Engineer: The target is a polymerase nucleotidyl transferase domain-containing protein from the Bacteroidota/Chlorobiota group.

Target sequence: MENKEYIKPVELIKEYLAEQGINVSGLFLFGSRARGDNNPDSDYDLMIVVDKDFQQGEKRKLVSKIYKHLIENDSVLNIDLVIKPIEYYNWESQNIGFLSYSVKKEGILV

Starting nanobody, numbered sequentially: QVQLQESGGGLVQAGGSLRLSCAASGSIDAPDLWGWYRQAPGKEREFVATILLDGDANYADSVKGRFTISRDNAKNTVYLQMNSLKPEDTAVYYCAVVRPPPYNYDMLRLYWGQGTQVTVSS

A model of the two together, with the target as the first chain:
């Protein structure tokens, strides 16, 4: 059975965002872990698509608080987080050269 | 690649104090979050303290009132002041930092240090 170390951190992320009243439209594992060409030391790349618009700096502060929640709940996985408002995700996922394009093509809904 | 340099560990008698430091290399921006974990022999890693960019700090119950986390944004450094140390505080202490990786400012990444040993003798 494949190791799914990311299940607990993903649950913690969803729990935190729900507590903040933020609707998650999708949460995707992408990058080498999603493709299966990773090394044991590879990061877990996660994209969080939300139905929320952000003022300047607000998105980065929210991601910081997500990491705080993970650390305080003893999550030690090397996770890369990016948050995308759903309108940006929908547009970018149709355009080559954007990260969301790759996520739509190879990402795993988690 | 971000590198973390931990220092300040060592041997101290119960009731004593130590101050841990951890500096991050390679960035001019203050990190979004610093944290400290510890791991005692035969135990799982446990959360010790976190501090956000705005200075908002949180602590594990086992260290609250005895440990203080602080940050110096100009030096890209986090500190853990550990007072009233007990033998049960003996562990390897790891710093953690959250900041953007090089080349991708839309993303935040968690980085871990190599750890510094703290030993509290009775």

Analyst: All structures and effects of sequence changes here are computed predictions, not measurements.

Engineer: Is L110I, in the binder's CDR3, tolerated without loss of predicted affinity?

Analyst: Yes, and predicted affinity even improves. Leu110 rests against the target's Tyr67, while isoleucine reaches both Tyr67 and Ile71. Its earlier branch probably fits this hydrophobic helix face better, although the binder's Tyr37 loses contact with the target's Asp74. This variant becomes the template, the design that subsequent replacements build on.

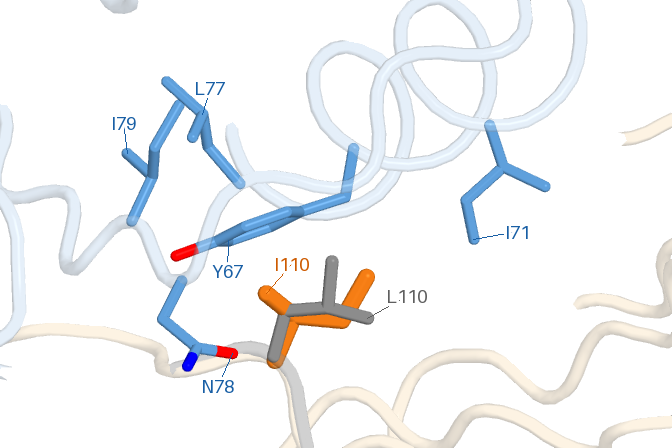
L110I near the target's Tyr67 and Ile71, with the old side chain gray, the new one orange and target residues blue. Only one of the repeated predictions is pictured each time, with dashes for its possible hydrogen bonds; a bond that most other predictions lack is treated as absent in the text.

Engineer: How is binding affected by I110H at that same position?

Analyst: Very negatively, in the prediction. Histidine still touches the target's Tyr67 and Ile71, so the contacts alone don't explain it. A flat, polar ring may suit this greasy patch less than leucine or isoleucine does. Ile110 stays.

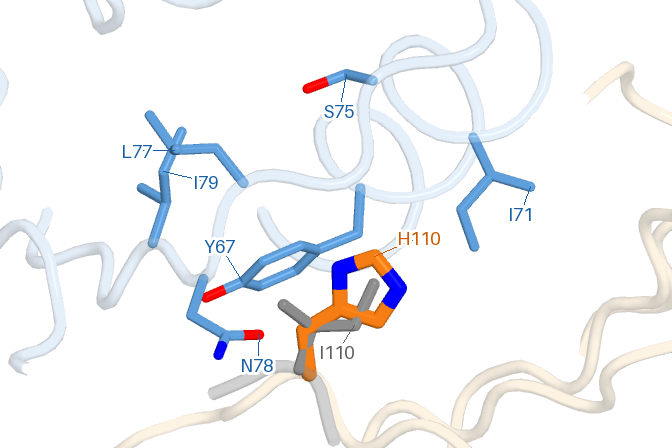
I110H beside the target's Tyr67 and Ile71.

Engineer: Would the T50R variant, in CDR2, bind better or worse than the template?

Analyst: Much worse, by prediction. The binder's Thr50 lies against the target's Ile71 and hydrogen-bonds to Glu72. With arginine, no reliable binding arrangement emerges, so its contacts can't be read. The long, charged side chain may not fit where the small threonine sits.

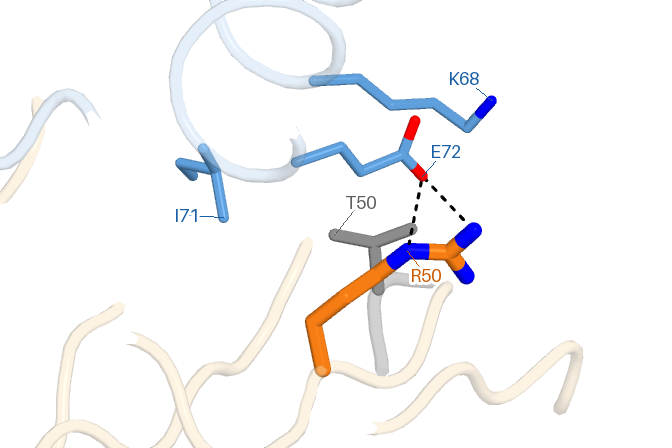
T50R with the target's Lys68, Ile71 and Glu72.

Engineer: Is the opposite charge, T50E, tolerated?

Analyst: No, predicted affinity falls sharply, and again the binder's placement is uncertain. Glutamate might repel the target's Glu72, which threonine hydrogen-bonds to. But since both charges fare badly, I infer that the site disfavors larger, charged side chains generally. Thr50 stays.

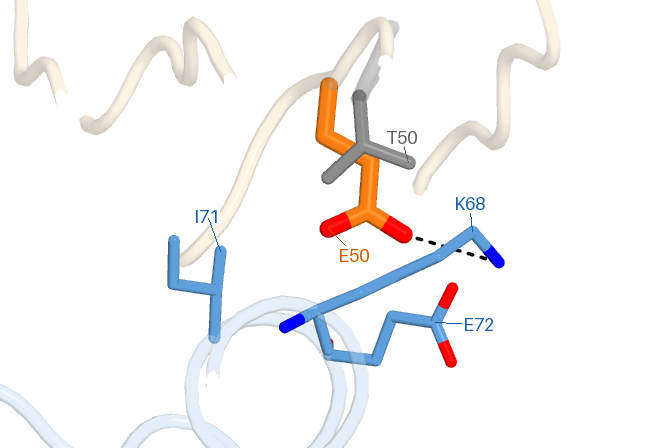
Position 50 carrying T50E, near the target's Lys68, Ile71 and Glu72.

Engineer: What does L52N, also in CDR2, do to binding?

Analyst: It weakens predicted binding greatly. The binder's Leu52 leans on the target's Lys68, whereas asparagine finds no lasting contact. The binder's Trp112 also loses its hydrogen bond to the backbone of the target's Val76. Lysine has a long hydrocarbon stem, which leucine probably covers better than a polar amide can.

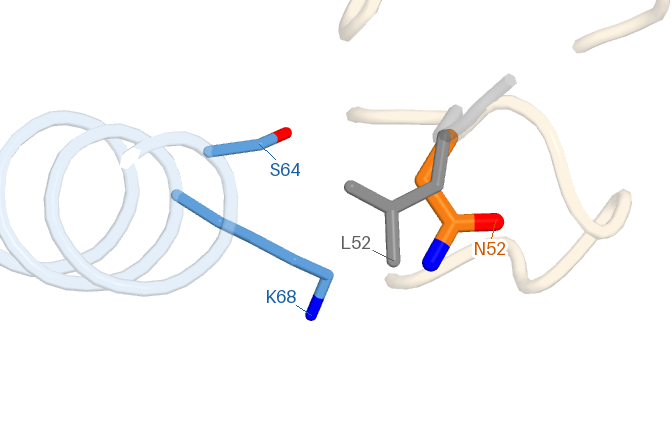
L52N next to the target's Ser64 and Lys68.

Engineer: Would the R109K variant, in CDR3, bind better or worse than the template?

Analyst: Neither; it is predicted to bind about the same. Like arginine, lysine forms salt bridges with the target's Asp43 and Asp80 and lies against Asp80, so the conserved charge seems to do the same job. A backbone hydrogen bond between the binder's Leu108 and the target's Leu81 disappears without evident cost. The template is unchanged.

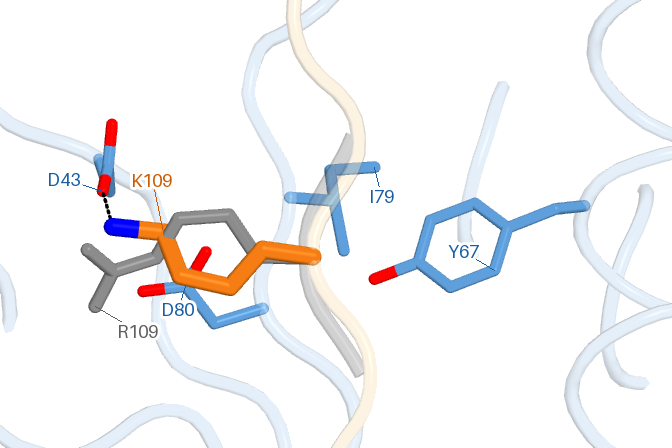
R109K with the target's Asp43 and Asp80.

Engineer: Is R109V tolerated without loss of affinity?

Analyst: No, the model expects weaker binding. Valine still touches the target's Asp80, but the salt bridges to it and Asp43 are gone. That likely leaves a carboxylate beside a nonpolar group that offers it no hydrogen bond.

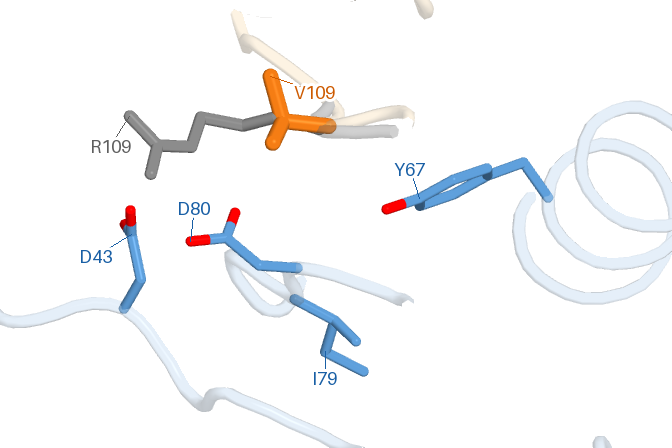
R109V near the target's Asp43 and Asp80.

Engineer: How is binding affected by the slightly larger R109I?

Analyst: Negatively, according to the prediction. Isoleucine gives up arginine's salt bridges and only grazes the target's Tyr67 and Asp80. As with valine, a branched hydrocarbon appears a poor partner for this acidic spot. Arg109 remains in the template.

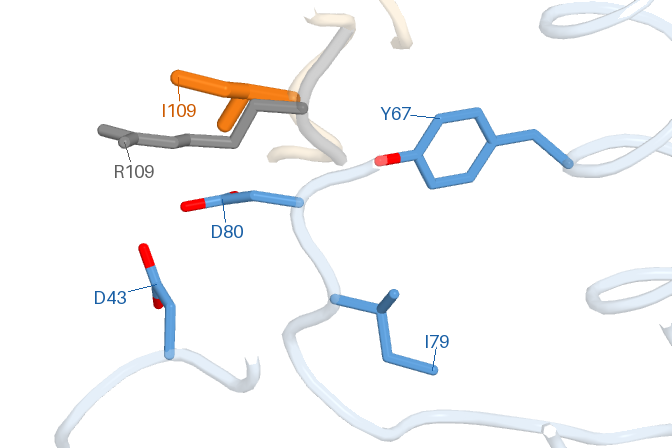
R109I among the target's Asp43, Tyr67 and Asp80.

Engineer: Would M107I, in the same loop, bind better or worse?

Analyst: About the same, as modelled. The binder's Met107 lies across Asp80 and Val82 on a target strand, and isoleucine keeps neither contact reliably. The binder's Leu108 also loses its packing against the target's Tyr67 and its backbone bond to Leu81, while the binder's Thr50 gains packing against the target's Glu72. The contacts don't explain why those losses cost so little. Met107 is kept.

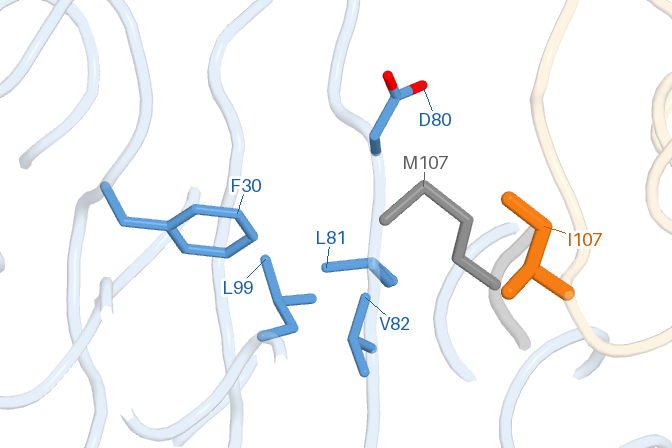
M107I alongside the target's Asp80, Leu81 and Val82.

Engineer: Is R109S tolerated without loss of affinity?

Analyst: Yes, and computed affinity even rises. Serine gives up the salt bridges with the target's Asp43 and Asp80 but hydrogen-bonds to Asp80. So positive charge looks dispensable, and what arginine, lysine and serine share, unlike valine and isoleucine, is a polar group for that aspartate. Serine may come out ahead because a short side chain has less freedom to lose on binding. The template now carries R109S/L110I.

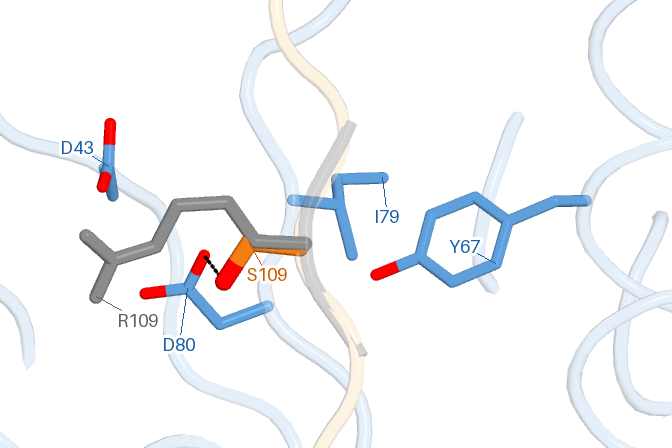
R109S with the target's Asp43 and Asp80.

Engineer: How is binding affected by D56E, in CDR2?

Analyst: It isn't, really, in the prediction. The binder's Asp56 has no persistent contact with the target, and the longer glutamate just brushes the target's Lys68. Opposite charges meeting so loosely, probably with water around them, would be expected to add little. Asp56 stays.

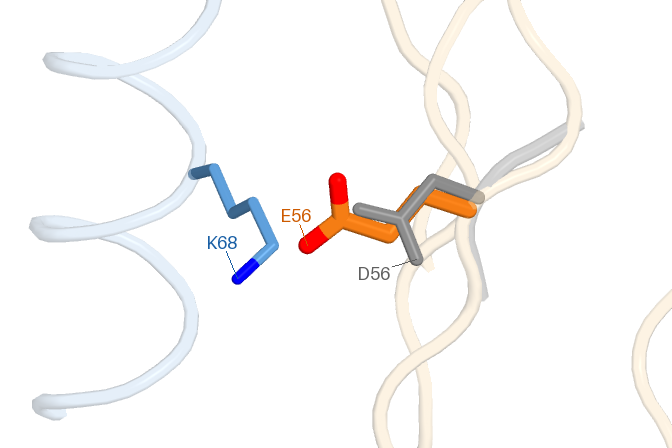
D56E near the target's Lys68.

Engineer: Would the T50L variant bind better or worse than the template?

Analyst: Worse, the model suggests. Leucine touches the target's Lys68, Ile71 and Glu72, but cannot make threonine's hydrogen bond to Glu72. Other residues shift too: the binder's Leu33 and Tyr37 gain contact with the target's Ile71, while its Leu52 loses packing against the target's Ser64 and its Asn58 against Glu72. Leucine costs less than either charged replacement, yet all three results suggest that a small side chain with a hydroxyl fits best.

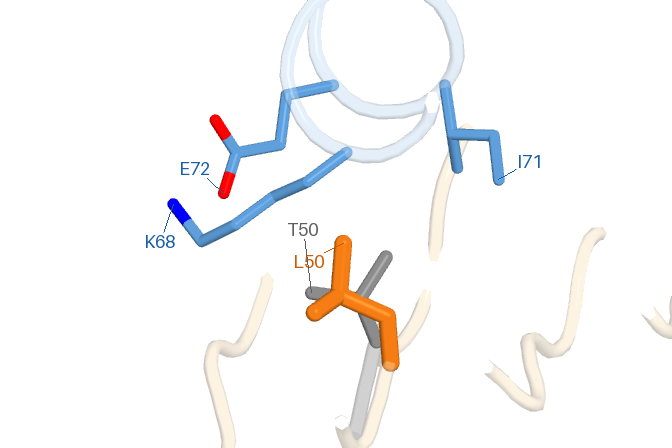
T50L against the target's Lys68, Ile71 and Glu72.

Engineer: Is A96I, at the base of CDR3, tolerated?

Analyst: No, predicted affinity drops. Alanine scarcely reaches the target's Ile71, whereas isoleucine packs against it. The binder's Tyr37 gains packing and a hydrogen bond to the backbone there, and its Ile110 reaches the target's Asn78. However, the binder's Asp32 loses its hydrogen bond to the target's Ser64. The extra bulk may nudge the binder out of position, though the contacts don't settle that. Ala96 stays.

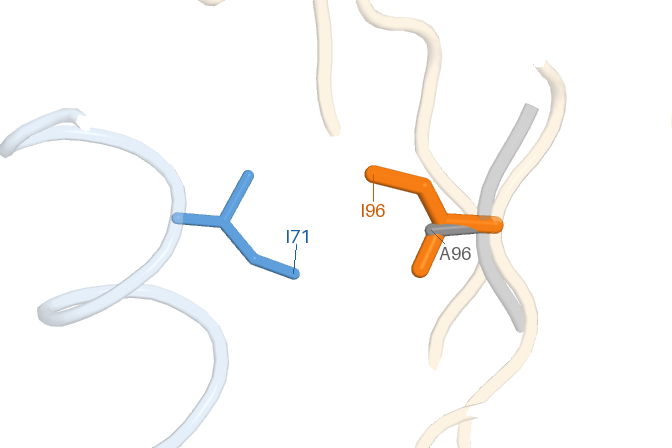
A96I beside the target's Ile71.

Engineer: How does Y103R, further along CDR3, affect binding?

Analyst: Hardly at all, as computed. Neither tyrosine nor arginine holds a consistent contact with the target. An added positive charge presumably achieves little without a settled acidic partner, so the template keeps Tyr103.

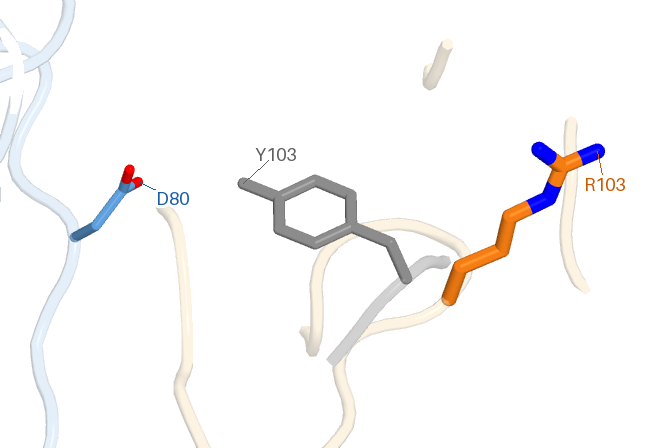
Y103R shown with the target's Asp80.

Engineer: Would the L33I variant, in CDR1, bind better or worse?

Analyst: Far worse, by prediction. The binder's Leu33 nestles against the target's Tyr67 and Lys68, and with isoleucine the complex can't be placed with confidence. The two side chains have the same size, so shape is the likely cause: branching next to the backbone may clash or distort the loop. The same swap that helps at position 110 is costly here.

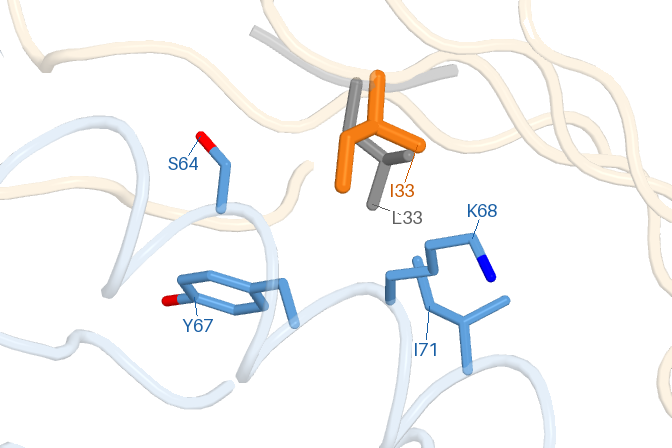
L33I near the target's Tyr67 and Lys68.

Engineer: Is M107V tolerated without loss of affinity?

Analyst: No, binding is predicted to weaken. Valine keeps methionine's contact with the target's Val82 but loses Asp80. Elsewhere, the binder's Thr50 gains contact with the target's Lys68, and its Leu108 with Ser64. Isoleucine loses even more contact at this position yet holds level, so the contacts don't explain the drop, though valine's smaller size may matter. Met107 stays.

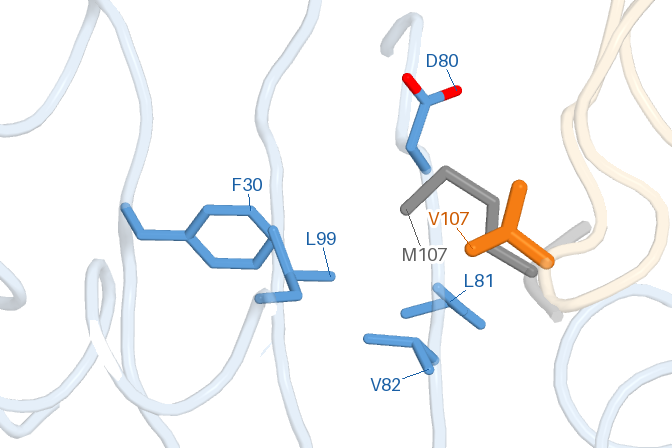
M107V with the target's Asp80 and Val82.

Engineer: Which design comes out best overall?

Analyst: The R109S/L110I variant, which is predicted to bind far better than the starting nanobody and has a confidently modelled interface.

Its sequence is: QVQLQESGGGLVQAGGSLRLSCAASGSIDAPDLWGWYRQAPGKEREFVATILLDGDANYADSVKGRFTISRDNAKNTVYLQMNSLKPEDTAVYYCAVVRPPPYNYDMLSIYWGQGTQVTVSS

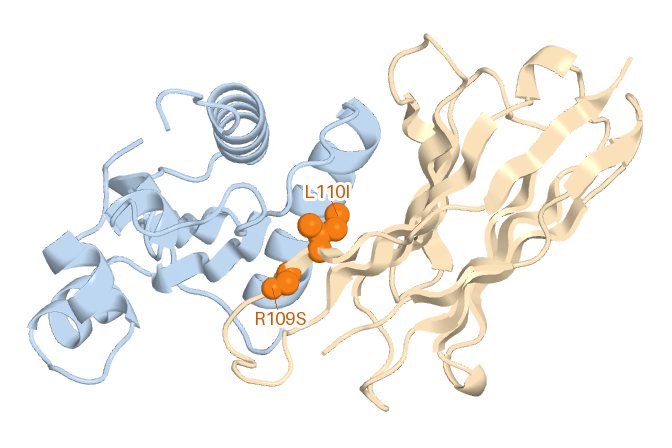
The whole final complex, with the target pale blue, the binder pale orange and the R109S/L110I side chains as orange spheres.

Engineer: What does this target want from a binder?

Analyst: The predictions favor closely fitted hydrophobic side chains on the target helix bearing Tyr67, Lys68 and Ile71. In the binder, that means leucine at 33 and 52 and isoleucine at 110. They also favor small hydrogen-bonding residues beside the target's acids: Thr50 for Glu72 and Ser109 for Asp80. Methionine suits position 107, with isoleucine about equal, while the replacements tried at 56 and 103 matter little.

Other binder residues support the modelled interface, though no variant tests them. Asp32 forms a salt bridge with the target's Arg60, Phe47 covers Ile71 and Glu72, Leu108 bonds to the backbone of Leu81, and Tyr37 and Trp112 rest against Val76.

The predictions argue against charge or bulk at binder position 50, isoleucine at 33 or 96, asparagine at 52, histidine at 110, valine at 107 and branched hydrocarbons at 109. They favor matching shape and polarity over simply adding contacts.